The starting design is a 78-residue minibinder that lays a beta sheet against a helix of its target, a DUF3805 domain-containing protein from unclassified candidate division Zixibacteria. All structures and binding effects here come from a model that predicts complexes and scores their interfaces, and none is measured.

Target sequence: MKVDQRIIDRSSWDEINIDNWFKALIPPSWEVDDDDEEVIIFDPDGFGELNISFLEKVNGRSKRDIASEIIAGWADEFGQKIEYEASIIKRSRDILIVTADFISDEPEGEIEYWRIFAVIGNRLALDVNYSCDIEDRSREEEIIEGIVDSIELTEEDDIIEALTRDEEDK

Starting binder: SEEDDDDAKKISEEFEANGKDIDLHVKVQKDDNGDPVYVIYYIIEDKNGDLAYGFANLSKSEAKSLKDALEIQKKKLQ

Backbone model:
């Protein structure tokens, strides 16, 4: 995947705060469906859906080690389907974002395009997935990258503890 | 398998001994026809300390064996 150094203009975008565990910027007119298990971000007149969920607590492991674990799992599940070499979208002291994409082809279903991301912060990681019909794979690409690039994760212990307690009960 | 991953680990160690920080892995899977597909994934740290990640998959038409697949990928990363 190419490293895009030009993020689209987000000055008109809205900030969303999802139960204080992450924030993001989304275009005006895009909608958020926030339920117990996942957050769905989409344009009601658009093409695909961005799905965000809690992945895991970091527990003092380095972001590289967590990314390695995630990529190993992607290789196990999607390795034959991945169309491009994965790459880092973003790395800073506070966040590491890795991504891959693939095409899902089911005999009785539509051919879907998937762009998957892991957003790895200092305390928690998010599972972030975009899906759409294959014909539409490039239509929202810059917008989706802009949303994912804007993600800020909480570092509040109480919130992180509550998230992990809920996952243990599931 | 772990034996297949040992060959990938030797390649990673060779790069590390030459000052290139790469951690490379391979898994052998089967495609819909039951033929081998070599799924390779890696993490590499460049001169600036930036991380990059990659995947490759090689069919039996692209690589004759797991060792061949690893050699092809090794050359791409050099």
């Amino acid at each position: 995947m190419k490293v895009d150094q030009r993020i689209i203009d987000r000055s008109s975008w809205d900030e969303i705060n999802i139960d204080n565990w992450f924030k993001a910027l989304i275009p005006p007119s895009w909608e958020v469906d926030d339920d117990d298990e996942e957050v769905i971000i989409f344009d009601p007149d658009g093409f695909g859906e961005l799905n965000i969920s809690f992945l895991e607590k970091v527990n003092g492991r380095s972001k590289r080690d967590i990314a390695s674990e995630i990529i190993a799992g992607w290789a196990d599940e999607f390795g034959q389907k991945i169309e491009y070499e994965a790459s880092i979208i973003k790395r800073s002291r506070d966040i590491l974002i890795v991504t891959a994409d693939f095409i899902s082809d089911e005999p009785e279903g539509e051919i879907e395009y998937w762009r998957i991301f892991a957003v790895i912060g200092n305390r928690l990681a998010l599972d972030v997935n975009y899906s759409c019909d294959i014909e539409d794979r490039s239509r929202e690409e810059e917008i989706i990258e802009g949303i994912v690039d804007s993600i800020e994760l909480t570092e509040e212990d109480d919130i992180i503890e509550a998230l992990t307690r809920d996952e243990e009960d599931k | 398998s772990e034996e297949d991953d040992d060959d990938a680990k030797k390649i990673s160690e060779e790069f590390e001994a030459n000052g290139k920080d790469i951690d490379l892995h391979v898994k052998v899977q089967k495609d819909d026809n039951g033929d081998p597909v070599y799924v390779i994934y890696y993490i590499i740290e460049d001169k600036n300390g930036d991380l990059a990640y990659g995947f490759a998959n090689l069919s039996k038409s692209e690589a004759k064996s797991l060792k061949d697949a690893l050699e092809i990928q090794k050359k791409k990363l050099q």

On the binder's fourth strand, Y53 and F55 rest on a hydrophobic patch around target I71, and L51 lies against target R64 and R91. The third strand sets V39, Y41 and I43 along the target helix. Polar contacts flank this core: binder D21 and E45 form salt bridges with target R64, while binder K27, Q29 and K30 meet the region of target D76 and Q80. Each design is built on and compared with the baseline, the best design so far.

The first design, D23L+D50Y, is far inferior by the score. In the baseline, binder D23 only grazes target R64, and binder D50 does the same at target R91. With both replaced, the model cannot place the binder reliably. Losing negative charge near the arginines may be the cause, but the effects of the two changes cannot be separated.

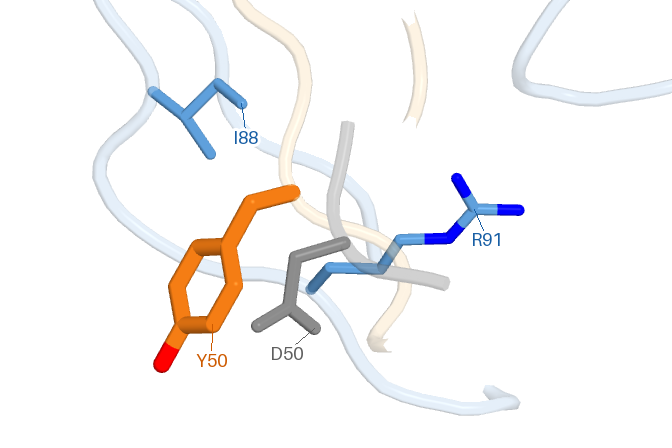
The binder's D50Y change near target I88 and R91, with the old side chain in gray, the new one in orange and target residues in blue. Here and below, any dashes link polar atoms that lie close in one sampled model; only those that persist from model to model count as bonds in the text.

With G54Y, the modelled interaction gets stronger. Glycine on the fourth strand hardly reaches target E85 and A86, whereas tyrosine lies against target Y84 and E85. Binder Y53 also gains a backbone hydrogen bond with target A86, although binder Q29 and N57 lose some contact. The ring probably helps by covering the target loop, and tyrosine generally suits a strand better than glycine does. This design becomes the baseline.

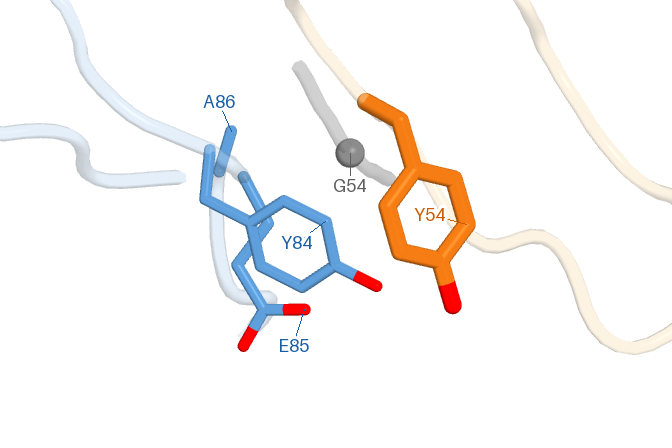
G54Y on the binder, beside target Y84, E85 and A86.

V39M makes the design much less likely to bind, by the model. The third-strand valine fits against target A75 and G79, and with methionine no dependable arrangement of the complex emerges. Such small target residues let the helix come close to the sheet, which probably leaves little room for a longer side chain. Valine stays.

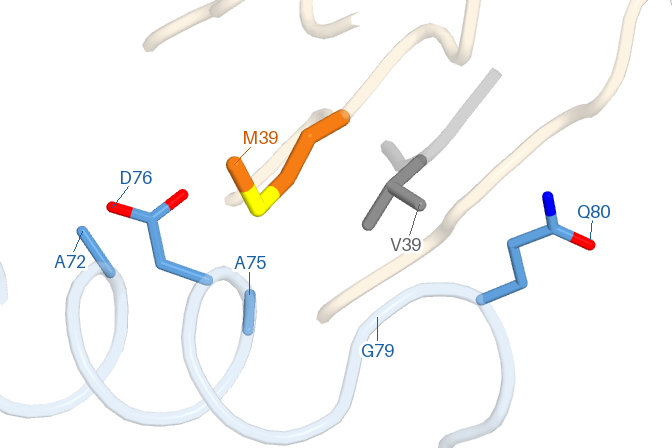
V39M on the binder, with target A72, A75, D76, G79 and Q80.

The design with K27Q+Y53F is superior by the score. On the second strand, glutamine replaces lysine's salt bridge to target D76 with a hydrogen bond, and binder K10 takes up a salt bridge to that aspartate. Binder Q29 adds a hydrogen bond to the backbone of target A75, while binder F55 loses its packing against target A86.

F53 keeps the tyrosine's contacts with target I71, I88 and V98 and its backbone bond to target A86. Shedding a hydroxyl may suit that nonpolar site, but neither change is tested alone. Both enter the baseline.

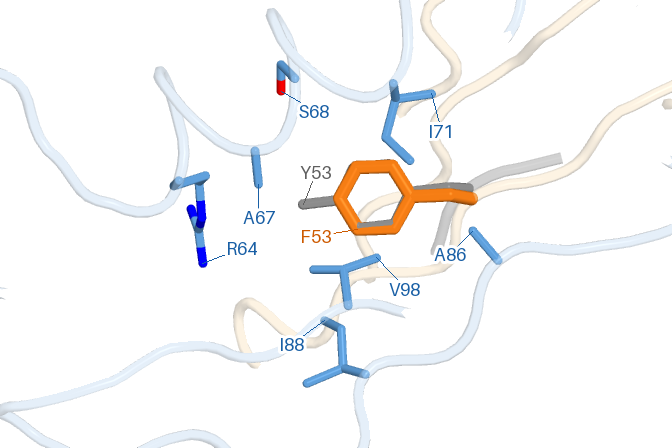
Y53F on the binder, among target residues including A67, I71, I88 and V98.

With D31Y, the modelled interaction gets much weaker. Binder D31, on the second strand, only brushes target Q80, and the tyrosine variant cannot be positioned with confidence. So faint a contact does not explain the loss, and the change is dropped.

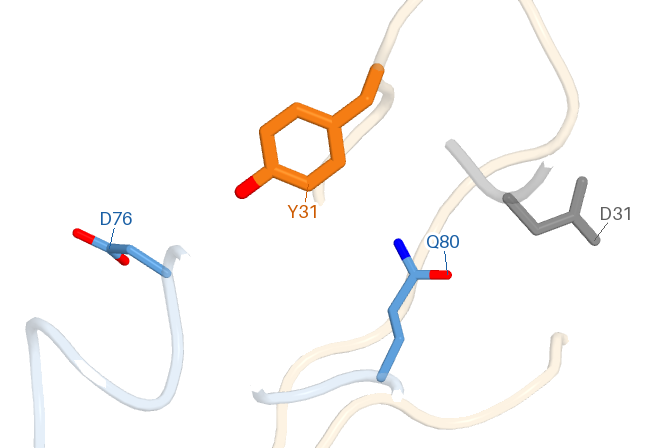
The D31Y variant laid onto the earlier design's pose, near target D76 and Q80.

By the score, D50Q is far inferior. Aspartate sits just within reach of target R91, while glutamine finds no stable partner. Farther away, binder K10, Q27 and Q29 lose their bonds to target D76, and Q27 instead meets target A72 and A75. The charge at binder position 50 may help orient the whole sheet. The baseline keeps D50.

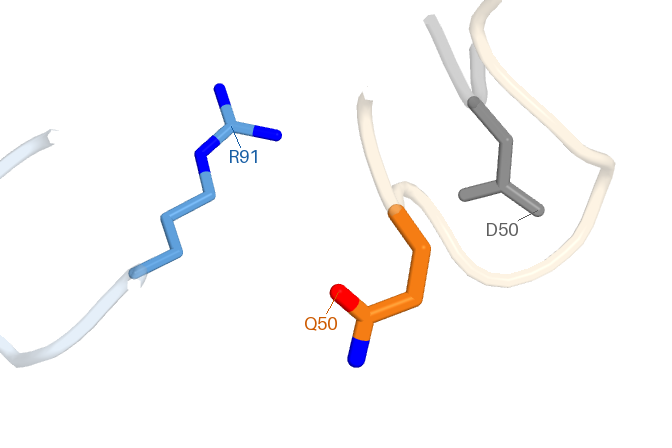
D50Q on the binder, next to target R91.

K30Y+Y54I leaves the design much less likely to bind, by the model. Binder Y30 preserves lysine's backbone hydrogen bond to target Q80. Binder I54 still touches target E85 but lacks the tyrosine's contact with target Y84. New contacts, including a salt bridge from binder E45 to target R91, come with the loss of binder Q29's bond to the backbone of target D76. Reduced cover of the loop may matter, but either change could be responsible, and neither is kept.

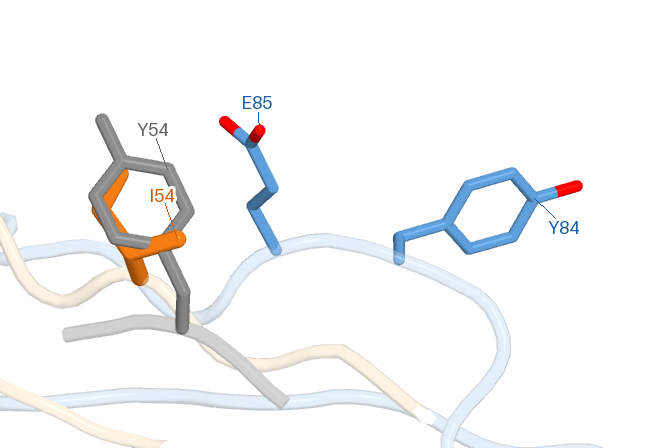
Y54I on the binder, with target Y84 and E85.

I43Y is inferior by the score. The third-strand isoleucine rests on target S68. Tyrosine keeps that contact, hydrogen-bonds to the serine's side chain and backbone, and reaches target I71, while binder L51 picks up target I88. These added contacts do not account for the decline, though fitting a bulky ring against the helix may carry a cost. I43 remains.

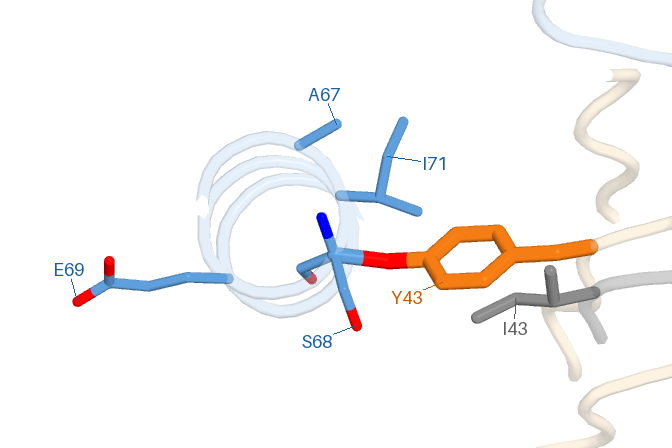
I43Y on the binder, beside target A67, S68, E69 and I71.

L51Y makes the design more likely to bind, by the model. In the baseline, this fourth-strand leucine leans only on target R64. Tyrosine spans target R64, I88, R91 and L96, and binder F55 regains its contact with target A86. A flat ring can lie along arginine side chains while covering nonpolar neighbours, which plausibly explains the gain. The change joins the baseline.

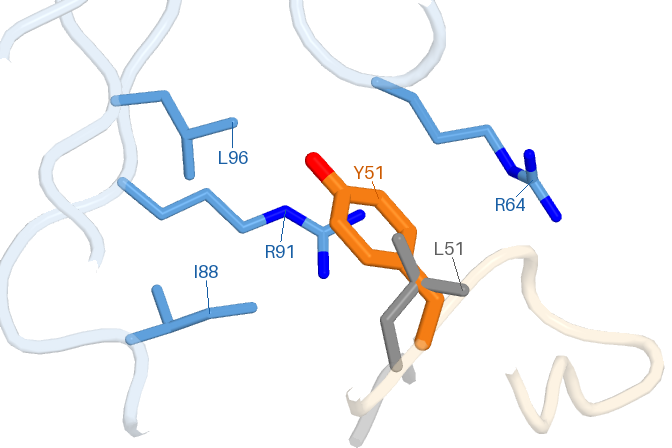
L51Y on the binder, among target R64, I88, R91 and L96.

The modelled interaction gets much weaker with F55M. Methionine retains the phenylalanine's contacts with target I71, W74, A75 and I82, but not those with target E85 and A86. The backbone hydrogen bonds from binder position 55 to target Y84 and from binder F53 to target A86 also disappear. The rigid ring seems to hold the fourth strand where it can pair with the target loop, and F55 is retained.

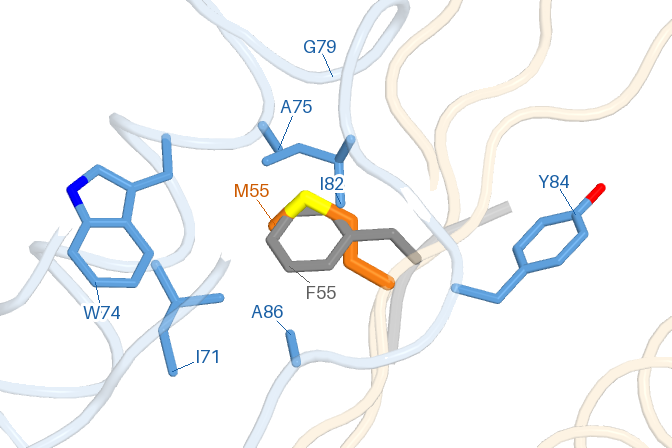
F55M on the binder, with target residues including I71, W74, I82, Y84 and A86.

E45P gives a design that is far inferior by the score. Glutamate on the third strand forms a salt bridge with target R64, and with proline the model finds no trustworthy binding arrangement. Proline removes both the charge and a backbone hydrogen-bond donor, so it may disturb the sheet as well as the interface. The baseline is unchanged.

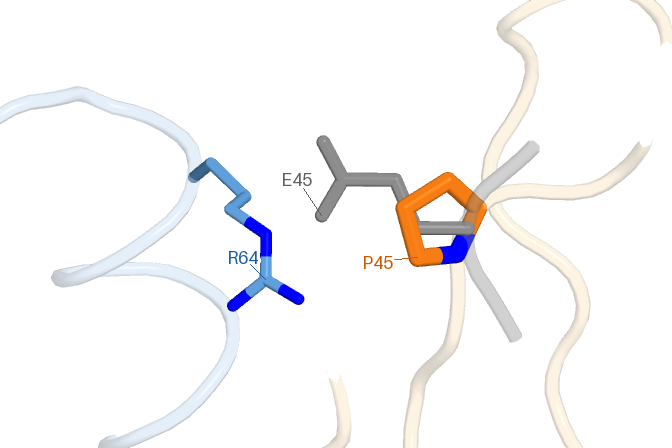
The E45P variant laid onto the earlier design's pose, near target R64.

With E45D, the design is much less likely to bind, by the model. Aspartate still pairs with target R64, but binder K10 loses its salt bridge to target D76 and binder F55 loses contact with target E85. The shorter side chain may shift the binder as it reaches for the arginine, suggesting that length matters as well as charge. Glutamate stays.

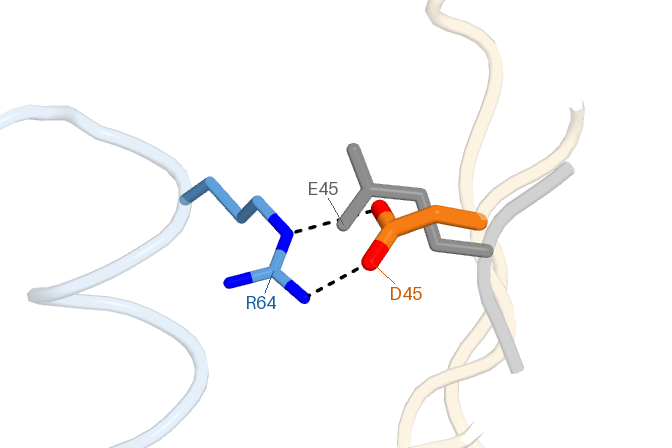
E45D on the binder, facing target R64.

F53W makes the modelled interaction much weaker. Tryptophan touches target A67, I71, I88 and V98, as phenylalanine does, but it presses against target A86 without the backbone hydrogen bond. Binder F55 also loses its backbone bond to target Y84 and its contact with target E85. The larger ring probably pushes the strand out of alignment with the loop. The change is not carried forward.

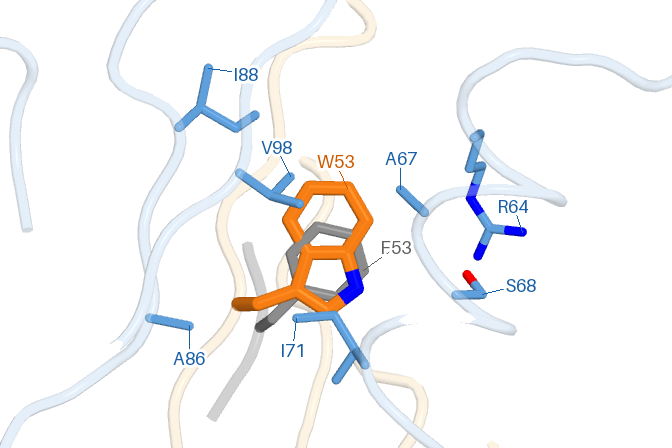
F53W on the binder, among target residues including A67, I71, A86, I88 and V98.

The D50H design is far inferior by the score. In the current baseline, binder D50 forms a salt bridge with target R91, whereas histidine holds no lasting contact. As with glutamine, the bonds from binder K10, Q27 and Q29 to target D76 vanish, despite new contacts at target A75 and I82. The repeated pattern supports a role for negative charge here, and D50 stays.

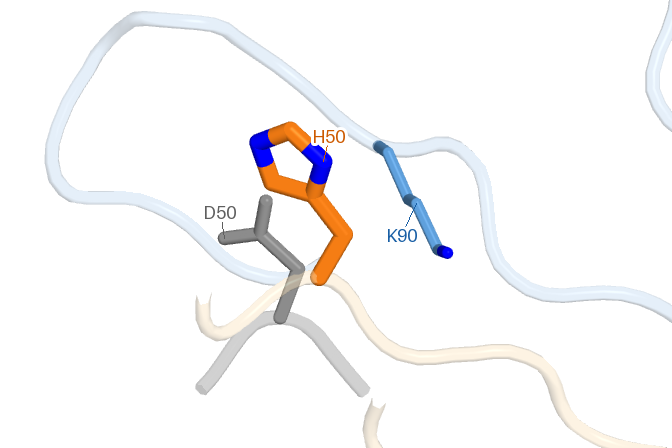
D50H near target K90, with the old binder laid onto the new pose.

By the model, F53I makes the design much less likely to bind. Isoleucine keeps only the contact with target I71, giving up target A67, I88 and V98 and the backbone bond to target A86. Binder F55 also comes away from target W74 and E85. A shorter, branched side chain appears unable to fill this site, and phenylalanine remains.

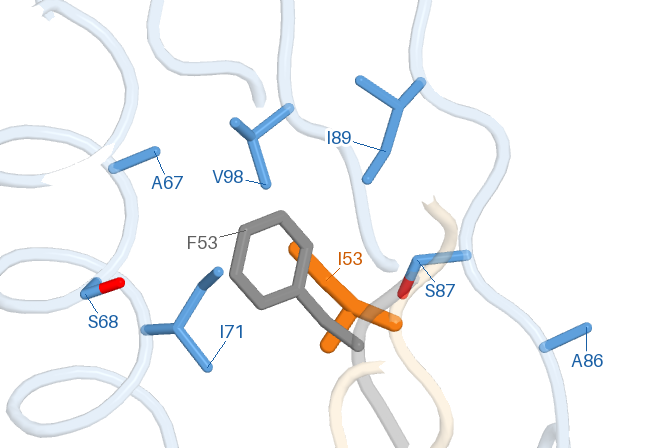
F53I on the binder, with target residues including A67, I71, A86 and V98.

With K30L, the modelled interaction gets much weaker. Binder K30 hydrogen-bonds to target Q80 through its backbone, and the leucine variant has no reliable placement. Leucine could make the same bond, so the contacts leave this result unexplained. It does suggest that replacing lysine may have contributed to the decline with K30Y+Y54I. K30 is kept.

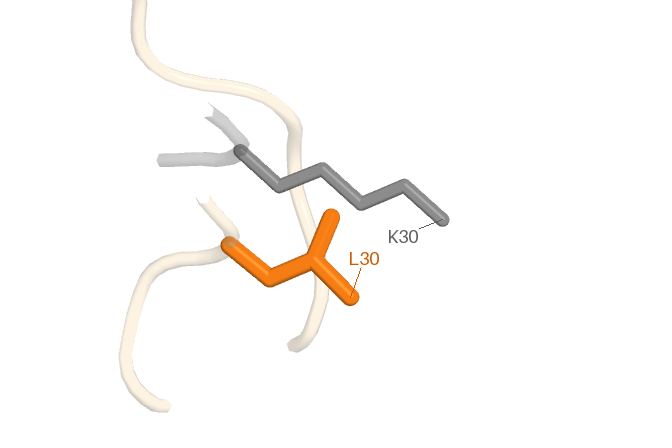
The K30L variant laid onto the earlier design's pose, with no target residue close enough to be drawn.

The best design overall is K27Q+L51Y+Y53F+G54Y. It is far superior to the starting design by the score, and its interface is predicted with confidence.

Final binder: SEEDDDDAKKISEEFEANGKDIDLHVQVQKDDNGDPVYVIYYIIEDKNGDYAFYFANLSKSEAKSLKDALEIQKKKLQ

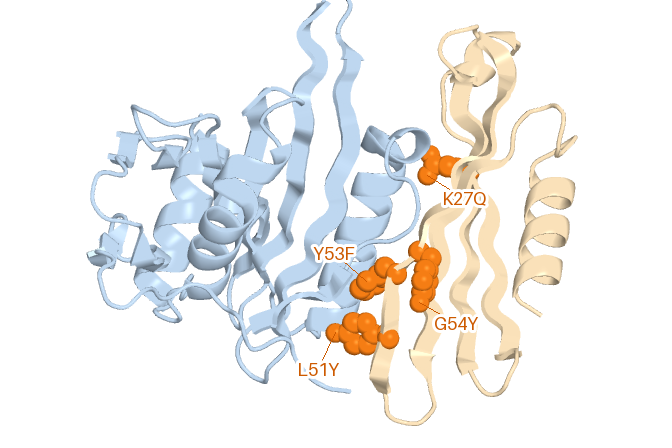
The whole final complex, with the target in pale blue, the binder in pale orange and the side chains that differ from the start as orange spheres.

Against this target, the predictions favor an aromatic fourth strand whose backbone pairs with target Y84 and A86. Phenylalanines at binder positions 53 and 55 fill the hydrophobic patch around target I71. Tyrosine at binder position 51 spans target R64, I88, R91 and L96, and tyrosine at 54 covers the target loop at E85. Along the target helix, the preference is for compact, branched side chains at binder positions 39 and 43, on either side of Y41, which is never varied.

Around that core, the predictions favor glutamate at binder position 45 for target R64, aspartate at 50 for target R91, and a polar cluster of binder K10, Q27 and Q29 around target D76, with binder K30 and D31 left in place. They disfavor removing or shortening those acids, adding bulk against the helix, placing proline at binder position 45, and using tryptophan or isoleucine at 53 or methionine at 55.